The target is a DUF1476 domain-containing protein from Polymorphobacter: MTTFDEREAGFEAKFTHDADVEFRIVARANKLLGTWAAGKLGMTPEASEDYARTVVHAEFEKAGHQGVFDKIFSDLAVRGIGISAADVRAAMDATQAEARHQIMDVA

Starting antibody Fv, numbered sequentially along each chain: VH: EVQLLESGPELVRLGASVKVSCKASGYFSIFNYMYWVKQSHGKSLEWIGYIYAFDGQTSYNQKFKGKATLTVDKSSSTAFMHLNSLTSEDSAVYYCARYDGADTDDESSYYWGQGTSVTVSS VL: DIVMTQAAPSVPVTPGESVSISCRSSKSLEFFDGKSYLYWFLQRPGQSPQLLIYRASNRQSGVPDRFSGSGSGTAFTLRISKVEAEDVGVYYCMQGLFAPATFGGGTKLDVK

Modelled complex:
Amino acid sequence: MTTFDEREAGFEAKFTHDADVEFRIVARANKLLGTWAAGKLGMTPEASEDYARTVVHAEFEKAGHQGVFDKIFSDLAVRGIGISAADVRAAMDATQAEARHQIMDVA
Amino acid sequence: EVQLLESGPELVRLGASVKVSCKASGYFSIFNYMYWVKQSHGKSLEWIGYIYAFDGQTSYNQKFKGKATLTVDKSSSTAFMHLNSLTSEDSAVYYCARYDGADTDDESSYYWGQGTSVTVSS
Amino acid sequence: DIVMTQAAPSVPVTPGESVSISCRSSKSLEFFDGKSYLYWFLQRPGQSPQLLIYRASNRQSGVPDRFSGSGSGTAFTLRISKVEAEDVGVYYCMQGLFAPATFGGGTKLDVK
Repeated sequence: MTTFDEREAGFEAKFTHDADVEFRIVARANKLLGTWAAGKLGMTPEASEDYARTVVHAEFEKAGHQGVFDKIFSDLAVRGIGISAADVRAAMDATQAEARHQIMDVA
Repeated sequence: EVQLLESGPELVRLGASVKVSCKASGYFSIFNYMYWVKQSHGKSLEWIGYIYAFDGQTSYNQKFKGKATLTVDKSSSTAFMHLNSLTSEDSAVYYCARYDGADTDDESSYYWGQGTSVTVSS
Repeated sequence: DIVMTQAAPSVPVTPGESVSISCRSSKSLEFFDGKSYLYWFLQRPGQSPQLLIYRASNRQSGVPDRFSGSGSGTAFTLRISKVEAEDVGVYYCMQGLFAPATFGGGTKLDVK
């Protein structure tokens, strides 16, 4: 009993840990991305922190990070910022990679 | 708790340069901005600019472009401001400041250094 | 740059009285999230500035509830009810929406 319960508990703990790590990576990536976008919008650090929070929340609106893309691209377009969809997607990829690096402590 | 400790007072000559440091203690996040602020005696506060610790991105008040240069050393949690070609108009107290926006509104705050007095002598 | 104006450079006040300090901005400080990015600071003699109010009306933790902020868009007010002797200093408004952040000229509160 103990050996089986210990193996099942270990598997569940590892699965929960890996899911927690992925959630932290996504949250950090969206904070980095929100800060990048706020810079393009010419915002102060004060407004940038609040803006990044709205980007983090947009993650939960649509599947596949589409909510985040839609929000950032729309916000930039409303302000007349000439950043293409490809540039936004490149920033999303870059911030995801950097967030993963920071969370995984691979430096 | 975050504390910002600035370098000590400076007495410098006309035309010289000065470098002011601002060391953060406690939790330091690479996602924080460090502001620098000038306050001439008896006058209001002026933001010089800020630097984003993550990637070194800076934004300068146009008034201070060419006068001030902001850098950060992430490994030592220290921000720096370099002022060049000093004149009497540069005599002031210089503050570093960090804005912490938290996930909730009740944790938003500013952390200020104690101020660094720079006096430019003729 | 967004110009911040505090029309009154000083206000004398007696302890126990209430006072209001006005601030105006040259452009709306309201972002598309509906929040106005107006900040109030107190600088007591010989000290660094201290945040009192963030985003127009939110009191910073540890700030007494006799301090309150109001207004939106381009016109803002800091109200101090039942002023105490420790409230002496210079009060600055600041816009924190678009870089560079800018301060008003300050309003000195002279507590008798």

All structures and binding outcomes described here are computed, not measured.

The first candidate is VH A53P + VL F31D. VH A53 has no stable target contact, while VL F31 lies against target M43 and Y51. If tested, the pair is expected to come out ahead of the starting design, and it becomes the incumbent. The proline stays off the target, and the aspartate forms a salt bridge with target R79. That charge pair is the likelier cause, although neither swap is isolated.

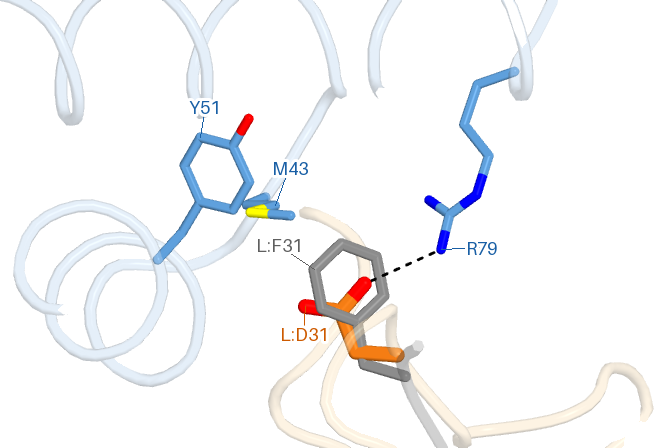
VL F31D, with the old side chain gray, the new one orange, and target M43, Y51 and R79 blue. In every panel, a dashed line is a polar contact in that particular model; the text goes by what most predictions agree on, which may be fewer bonds.

In VH Y99W + VL F98L, the original tyrosine rests on target P45, E46 and E49, and the phenylalanine grazes target G42 and T44. With these swaps, predicted binding holds steady, and the incumbent stays. Tryptophan covers the same residues and leucine remains peripheral, which may explain the tie.

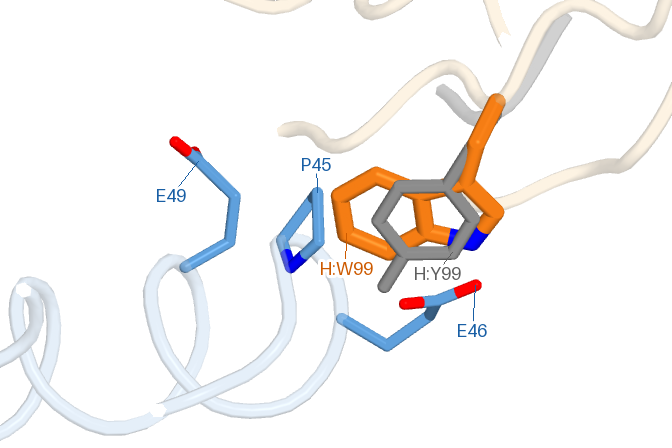
VH Y99W beside target P45, E46 and E49.

VH Y110K + VL G96L replaces a tyrosine that contacts and hydrogen-bonds target E46, and a glycine whose backbone bonds to target T44. Binding is expected to decrease relative to the incumbent. Lysine pairs with target E46, and leucine adds packing against target T44 and E46, but VH Y33 loses target E49. The site may miss the ring or struggle to fit leucine.

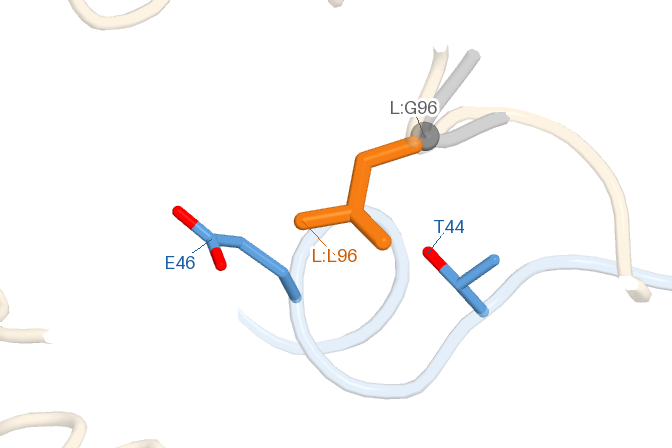
VL G96L beside target T44 and E46.

In VH Y52F + VL Y37R, the VH tyrosine brushes target K31, while the VL tyrosine covers target A47 and hydrogen-bonds D50. With both swaps applied, predicted binding is maintained, and neither is kept. Phenylalanine reaches target T35 and arginine forms a salt bridge with target D50. These gains may be offset as VL F32 leaves target L41, M43 and D75.

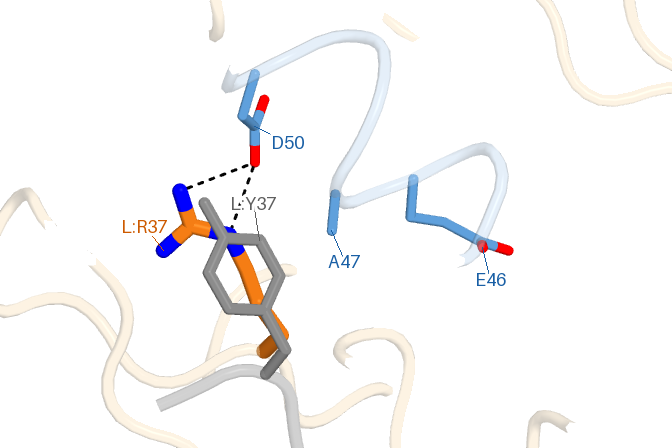
VL Y37R beside target E46, A47 and D50.

VH G101R + VL G96A replaces two glycines, one skimming target E49 and R53, the other bonded through its backbone to target T44. This candidate is predicted to come out ahead and becomes the incumbent. Arginine lies along target E49 and R53 and pairs with D50, despite the like charge of R53. Alanine keeps the backbone bond and meets target T44 and E46. Either may help by filling empty space.

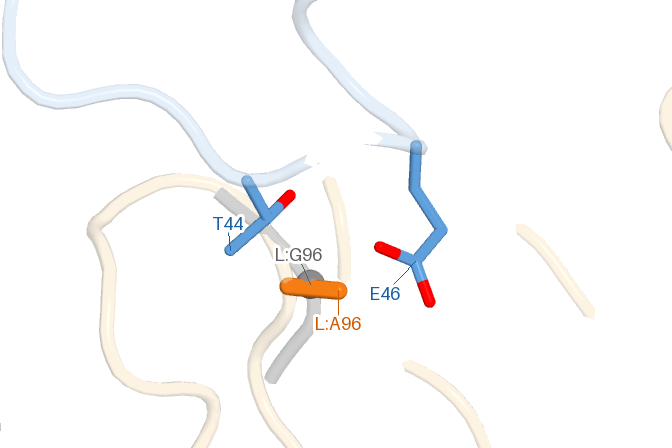
VL G96A beside target T44 and E46.

VH R101Q + VL F32R changes that arginine and a phenylalanine seated among target L41, M43, Y51, D75 and R79. With this pair, predicted binding weakens sharply. The binder shifts, glutamine hydrogen-bonds target S48 and the P45 backbone, and VL R32 only grazes target D50. Losing the ring's broad contact, the salt bridge or both probably unsettles the interface.

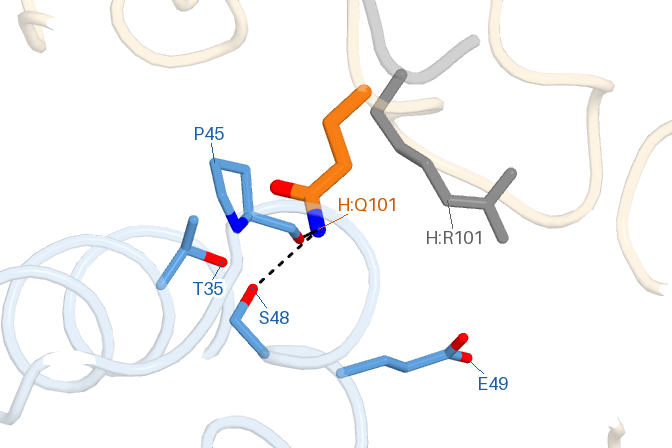
VH R101Q beside target T35, P45, S48 and E49, with the old binder overlaid on the new pose.

VH Y50I + VH R101L alters a tyrosine resting on target P45 and the arginine paired with target D50. Binding is expected to fall far below the incumbent's. Isoleucine still meets target P45 and leucine still lies along target E49 and R53, but the salt bridge to D50 is gone. The lost positive charge is a plausible cause on this acidic patch.

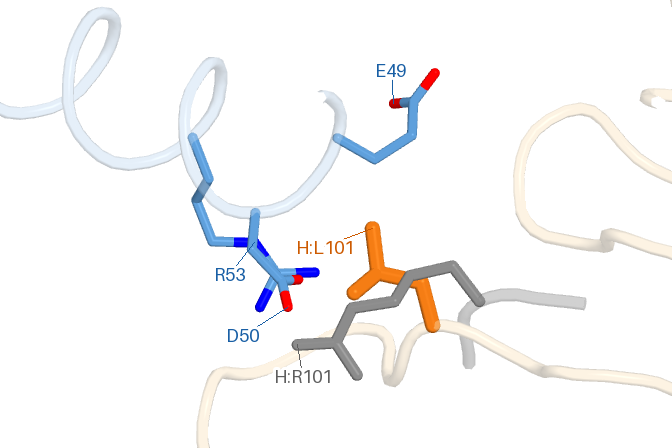
VH R101L beside target E49, D50 and R53.

VL F32L + VL Y37R exchanges the ring seated by target Y51 and the tyrosine bonded to target D50. With these swaps applied, predicted binding is greatly reduced. No reliable bound arrangement emerges, so new contacts cannot explain the result. The earlier tie involving VL Y37R casts some suspicion on VL F32L, or on removing both rings together.

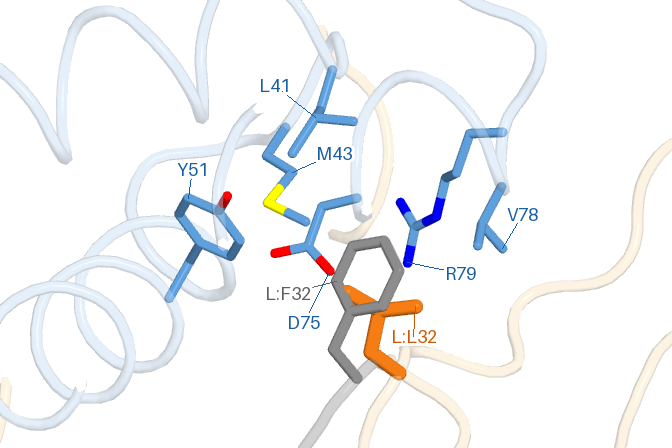
VL F32L with target L41, M43, Y51, D75, V78 and R79.

VH Y99F + VH Y110N changes two tyrosines that touch target E46, the second through a hydrogen bond as well. If tested, the pair is expected to come out far behind the incumbent. Phenylalanine scarcely reaches target E46, asparagine has no lasting contact, and VH Y35 also lets go of that glutamate. The aromatic enclosure around it appears to come apart.

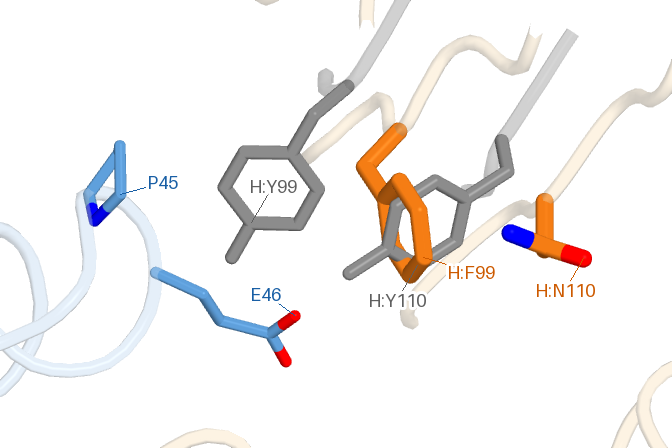
VH Y99F + VH Y110N with target P45 and E46.

In VH Y50V + VH D103Y, the original tyrosine contacts target P45 and the aspartate brushes target R53. With these swaps, modelled binding holds steady, leaving the incumbent in place. Both new residues reproduce the old contacts. VH position 50 apparently needs no ring, which points toward VH R101L as the cause of the earlier loss with VH Y50I.

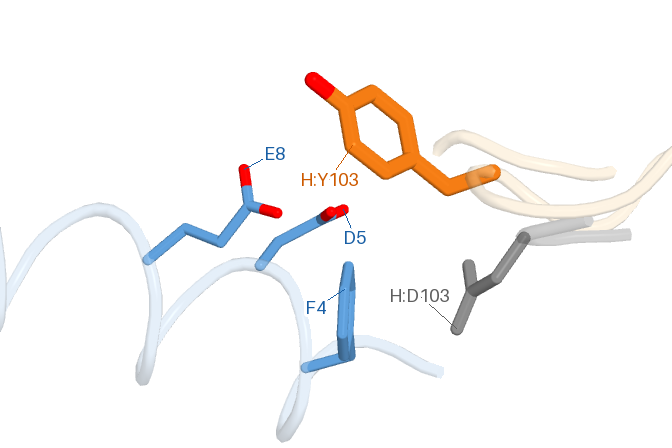
VH D103Y with target F4, D5 and E8.

VH F54Q + VL L97V replaces a phenylalanine skimming target R28 and a leucine bonded backbone to backbone with target T44. Binding is expected to decrease relative to the incumbent. Valine keeps that bond, while glutamine makes no stable contact. The cost may be indirect, since VH Y33 loses target E49 and VH R101 switches its salt bridge from target D50 to E49.

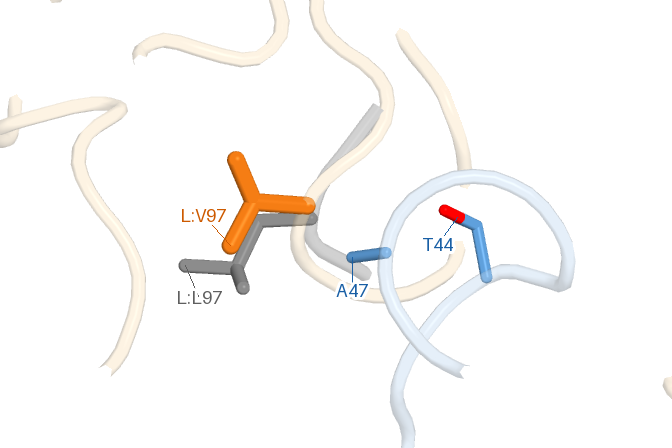
VL L97V beside target T44 and A47.

VH Y35N + VL F32Y alters a tyrosine that covers target P45 and hydrogen-bonds E46, along with the ring beside target Y51. With both applied, predicted binding is greatly reduced. VL Y32 retains most of the old contacts and bonds to the backbone of target D75, whereas VH N35 loses the target. Asparagine, probably too short to reach target E46, is the likelier cause.

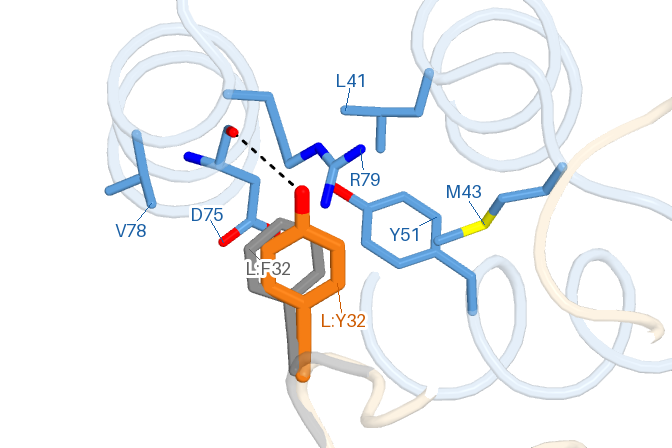
VL F32Y among target L41, M43, Y51, D75, V78 and R79.

VH Y35F + VL F32R removes the hydroxyl bonded to target E46 and the ring lying against target L41, M43 and Y51. This candidate is predicted to come out far behind the incumbent. The binder shifts and VH F35 loses contact, while VL R32 pairs with target D75 but sits near the like-charged K71. Both candidates carrying VL F32R move, suggesting a poor fit, though the missing hydroxyl may also matter.

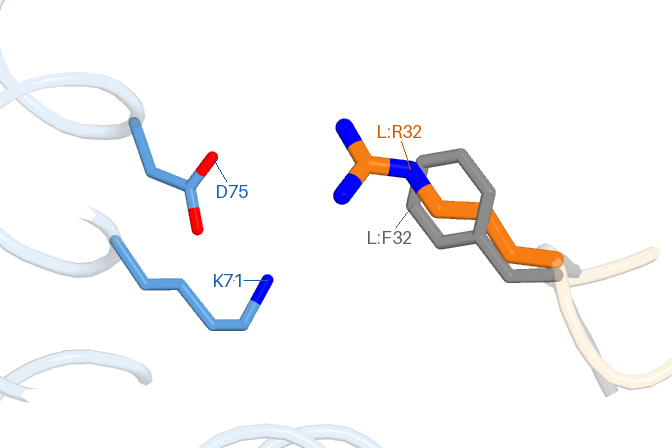
VL F32R beside target K71 and D75, with the old binder overlaid on the new pose.

In VH Y50P + VL A99M, the tyrosine rests on target P45 and the alanine shares a backbone hydrogen bond with target G42. With these swaps, predicted binding holds steady, and the incumbent stays. Both interactions survive, and methionine adds contact with target M43 and T44. The backbone bond probably matters more here than side-chain size.

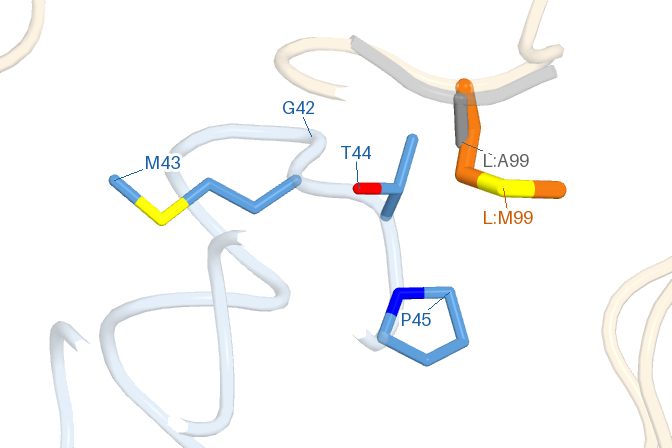
VL A99M beside target G42, M43, T44 and P45.

VH Y99W + VL F98L returns on an incumbent now carrying VH R101 and VL A96. Here the tyrosine touches target P45 and E46 but no longer E49, and the phenylalanine makes only glancing contacts. Binding is expected to increase, and this candidate becomes the incumbent. Tryptophan regains target E49 while leucine stays peripheral. That contact was already present when the pair tied, which may explain the difference.

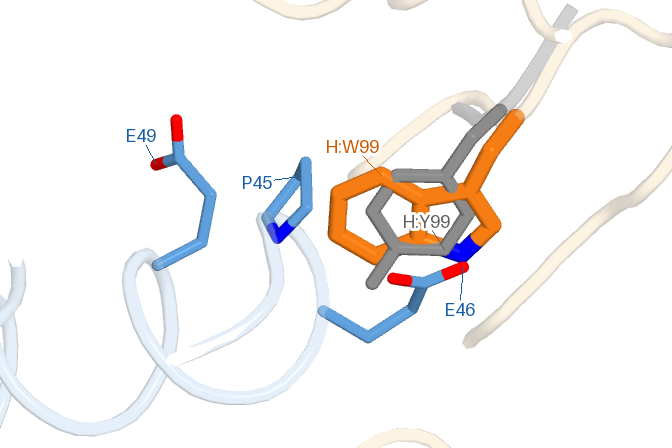
VH Y99W beside target P45, E46 and E49.

VH T104D + VL Y37R replaces a threonine grazing target R53 and the tyrosine covering target A47 and D50. With the pair applied, predicted binding is reduced. Aspartate makes no lasting contact, arginine pairs with target D50 but gives up A47, and VL F32 loses target L41. As in the earlier tie, the salt bridge seems to come at the expense of nearby packing.

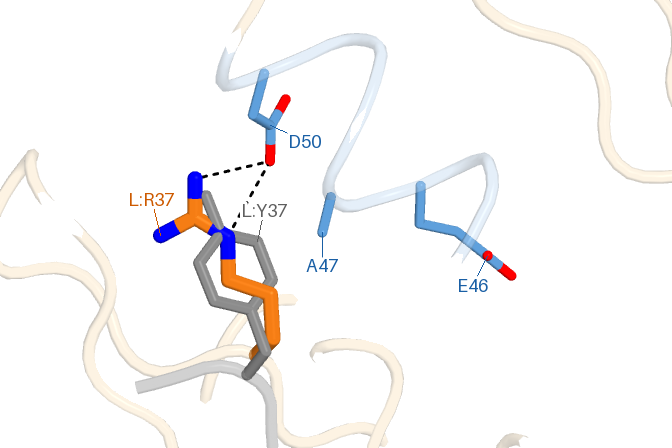
VL Y37R beside target E46, A47 and D50.

VH T104D + VL A99L changes the same threonine near target R53 and the alanine bonded to target G42. If tested, it is expected to come out level with the incumbent, which stays. Aspartate again sits clear of the target, while leucine keeps the backbone bond and lies against target G42, M43 and T44. This tie suggests that VL Y37R drove the preceding loss.

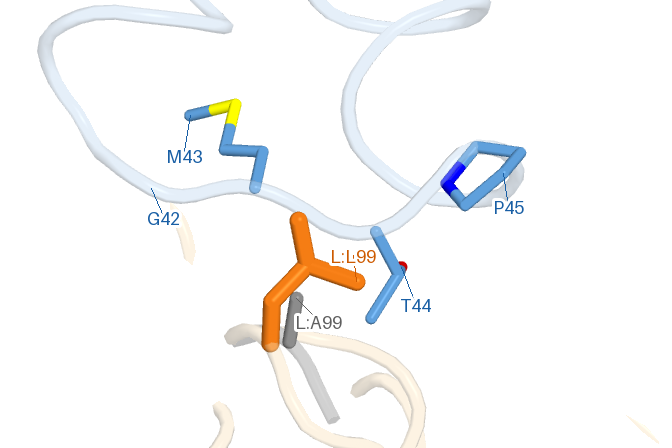
VL A99L beside target G42, M43, T44 and P45.

The best design, predicted to bind far better than the start, carries VH A53P + VH Y99W + VH G101R + VL F31D + VL G96A + VL F98L: VH: EVQLLESGPELVRLGASVKVSCKASGYFSIFNYMYWVKQSHGKSLEWIGYIYPFDGQTSYNQKFKGKATLTVDKSSSTAFMHLNSLTSEDSAVYYCARWDRADTDDESSYYWGQGTSVTVSS VL: DIVMTQAAPSVPVTPGESVSISCRSSKSLEDFDGKSYLYWFLQRPGQSPQLLIYRASNRQSGVPDRFSGSGSGTAFTLRISKVEAEDVGVYYCMQALLAPATFGGGTKLDVK

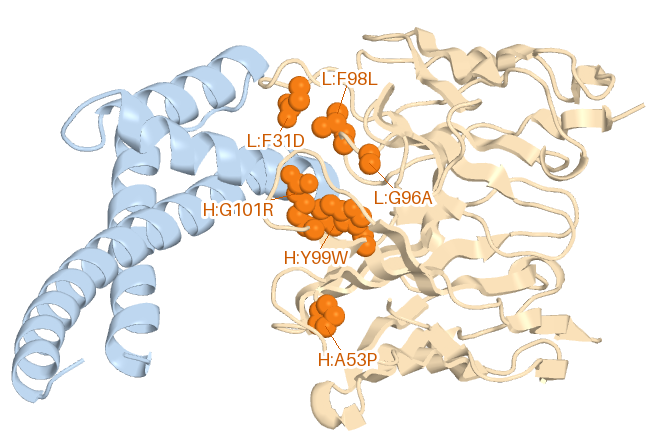
The final complex, with the target pale blue, the binder pale orange and the changed side chains as orange spheres.

The predictions favor an aromatic enclosure around target P45 and E46, with VH Y35 and VH Y110 hydrogen-bonding the glutamate and VH W99 joining VH Y33 against target E49. They also favor phenylalanine at VL 32 against target L41 and Y51, and tyrosine at VL 37 over target A47 and D50. Arginine at VH 101 near target E49 and D50, aspartate at VL 31 facing target R79, and a small alanine at VL 96 all accompany gains, though each arrives with a partner swap. The backbones of VL 96, 97 and 99 hold target T44 and G42.

VH 50 and the side chain of VL 99 appear tolerant, with little to gain. The predictions argue against removing the tyrosines around target E46, neutralizing VH R101, or replacing the rings at VL 32 and VL 37 with nonaromatic side chains, even where a new salt bridge results.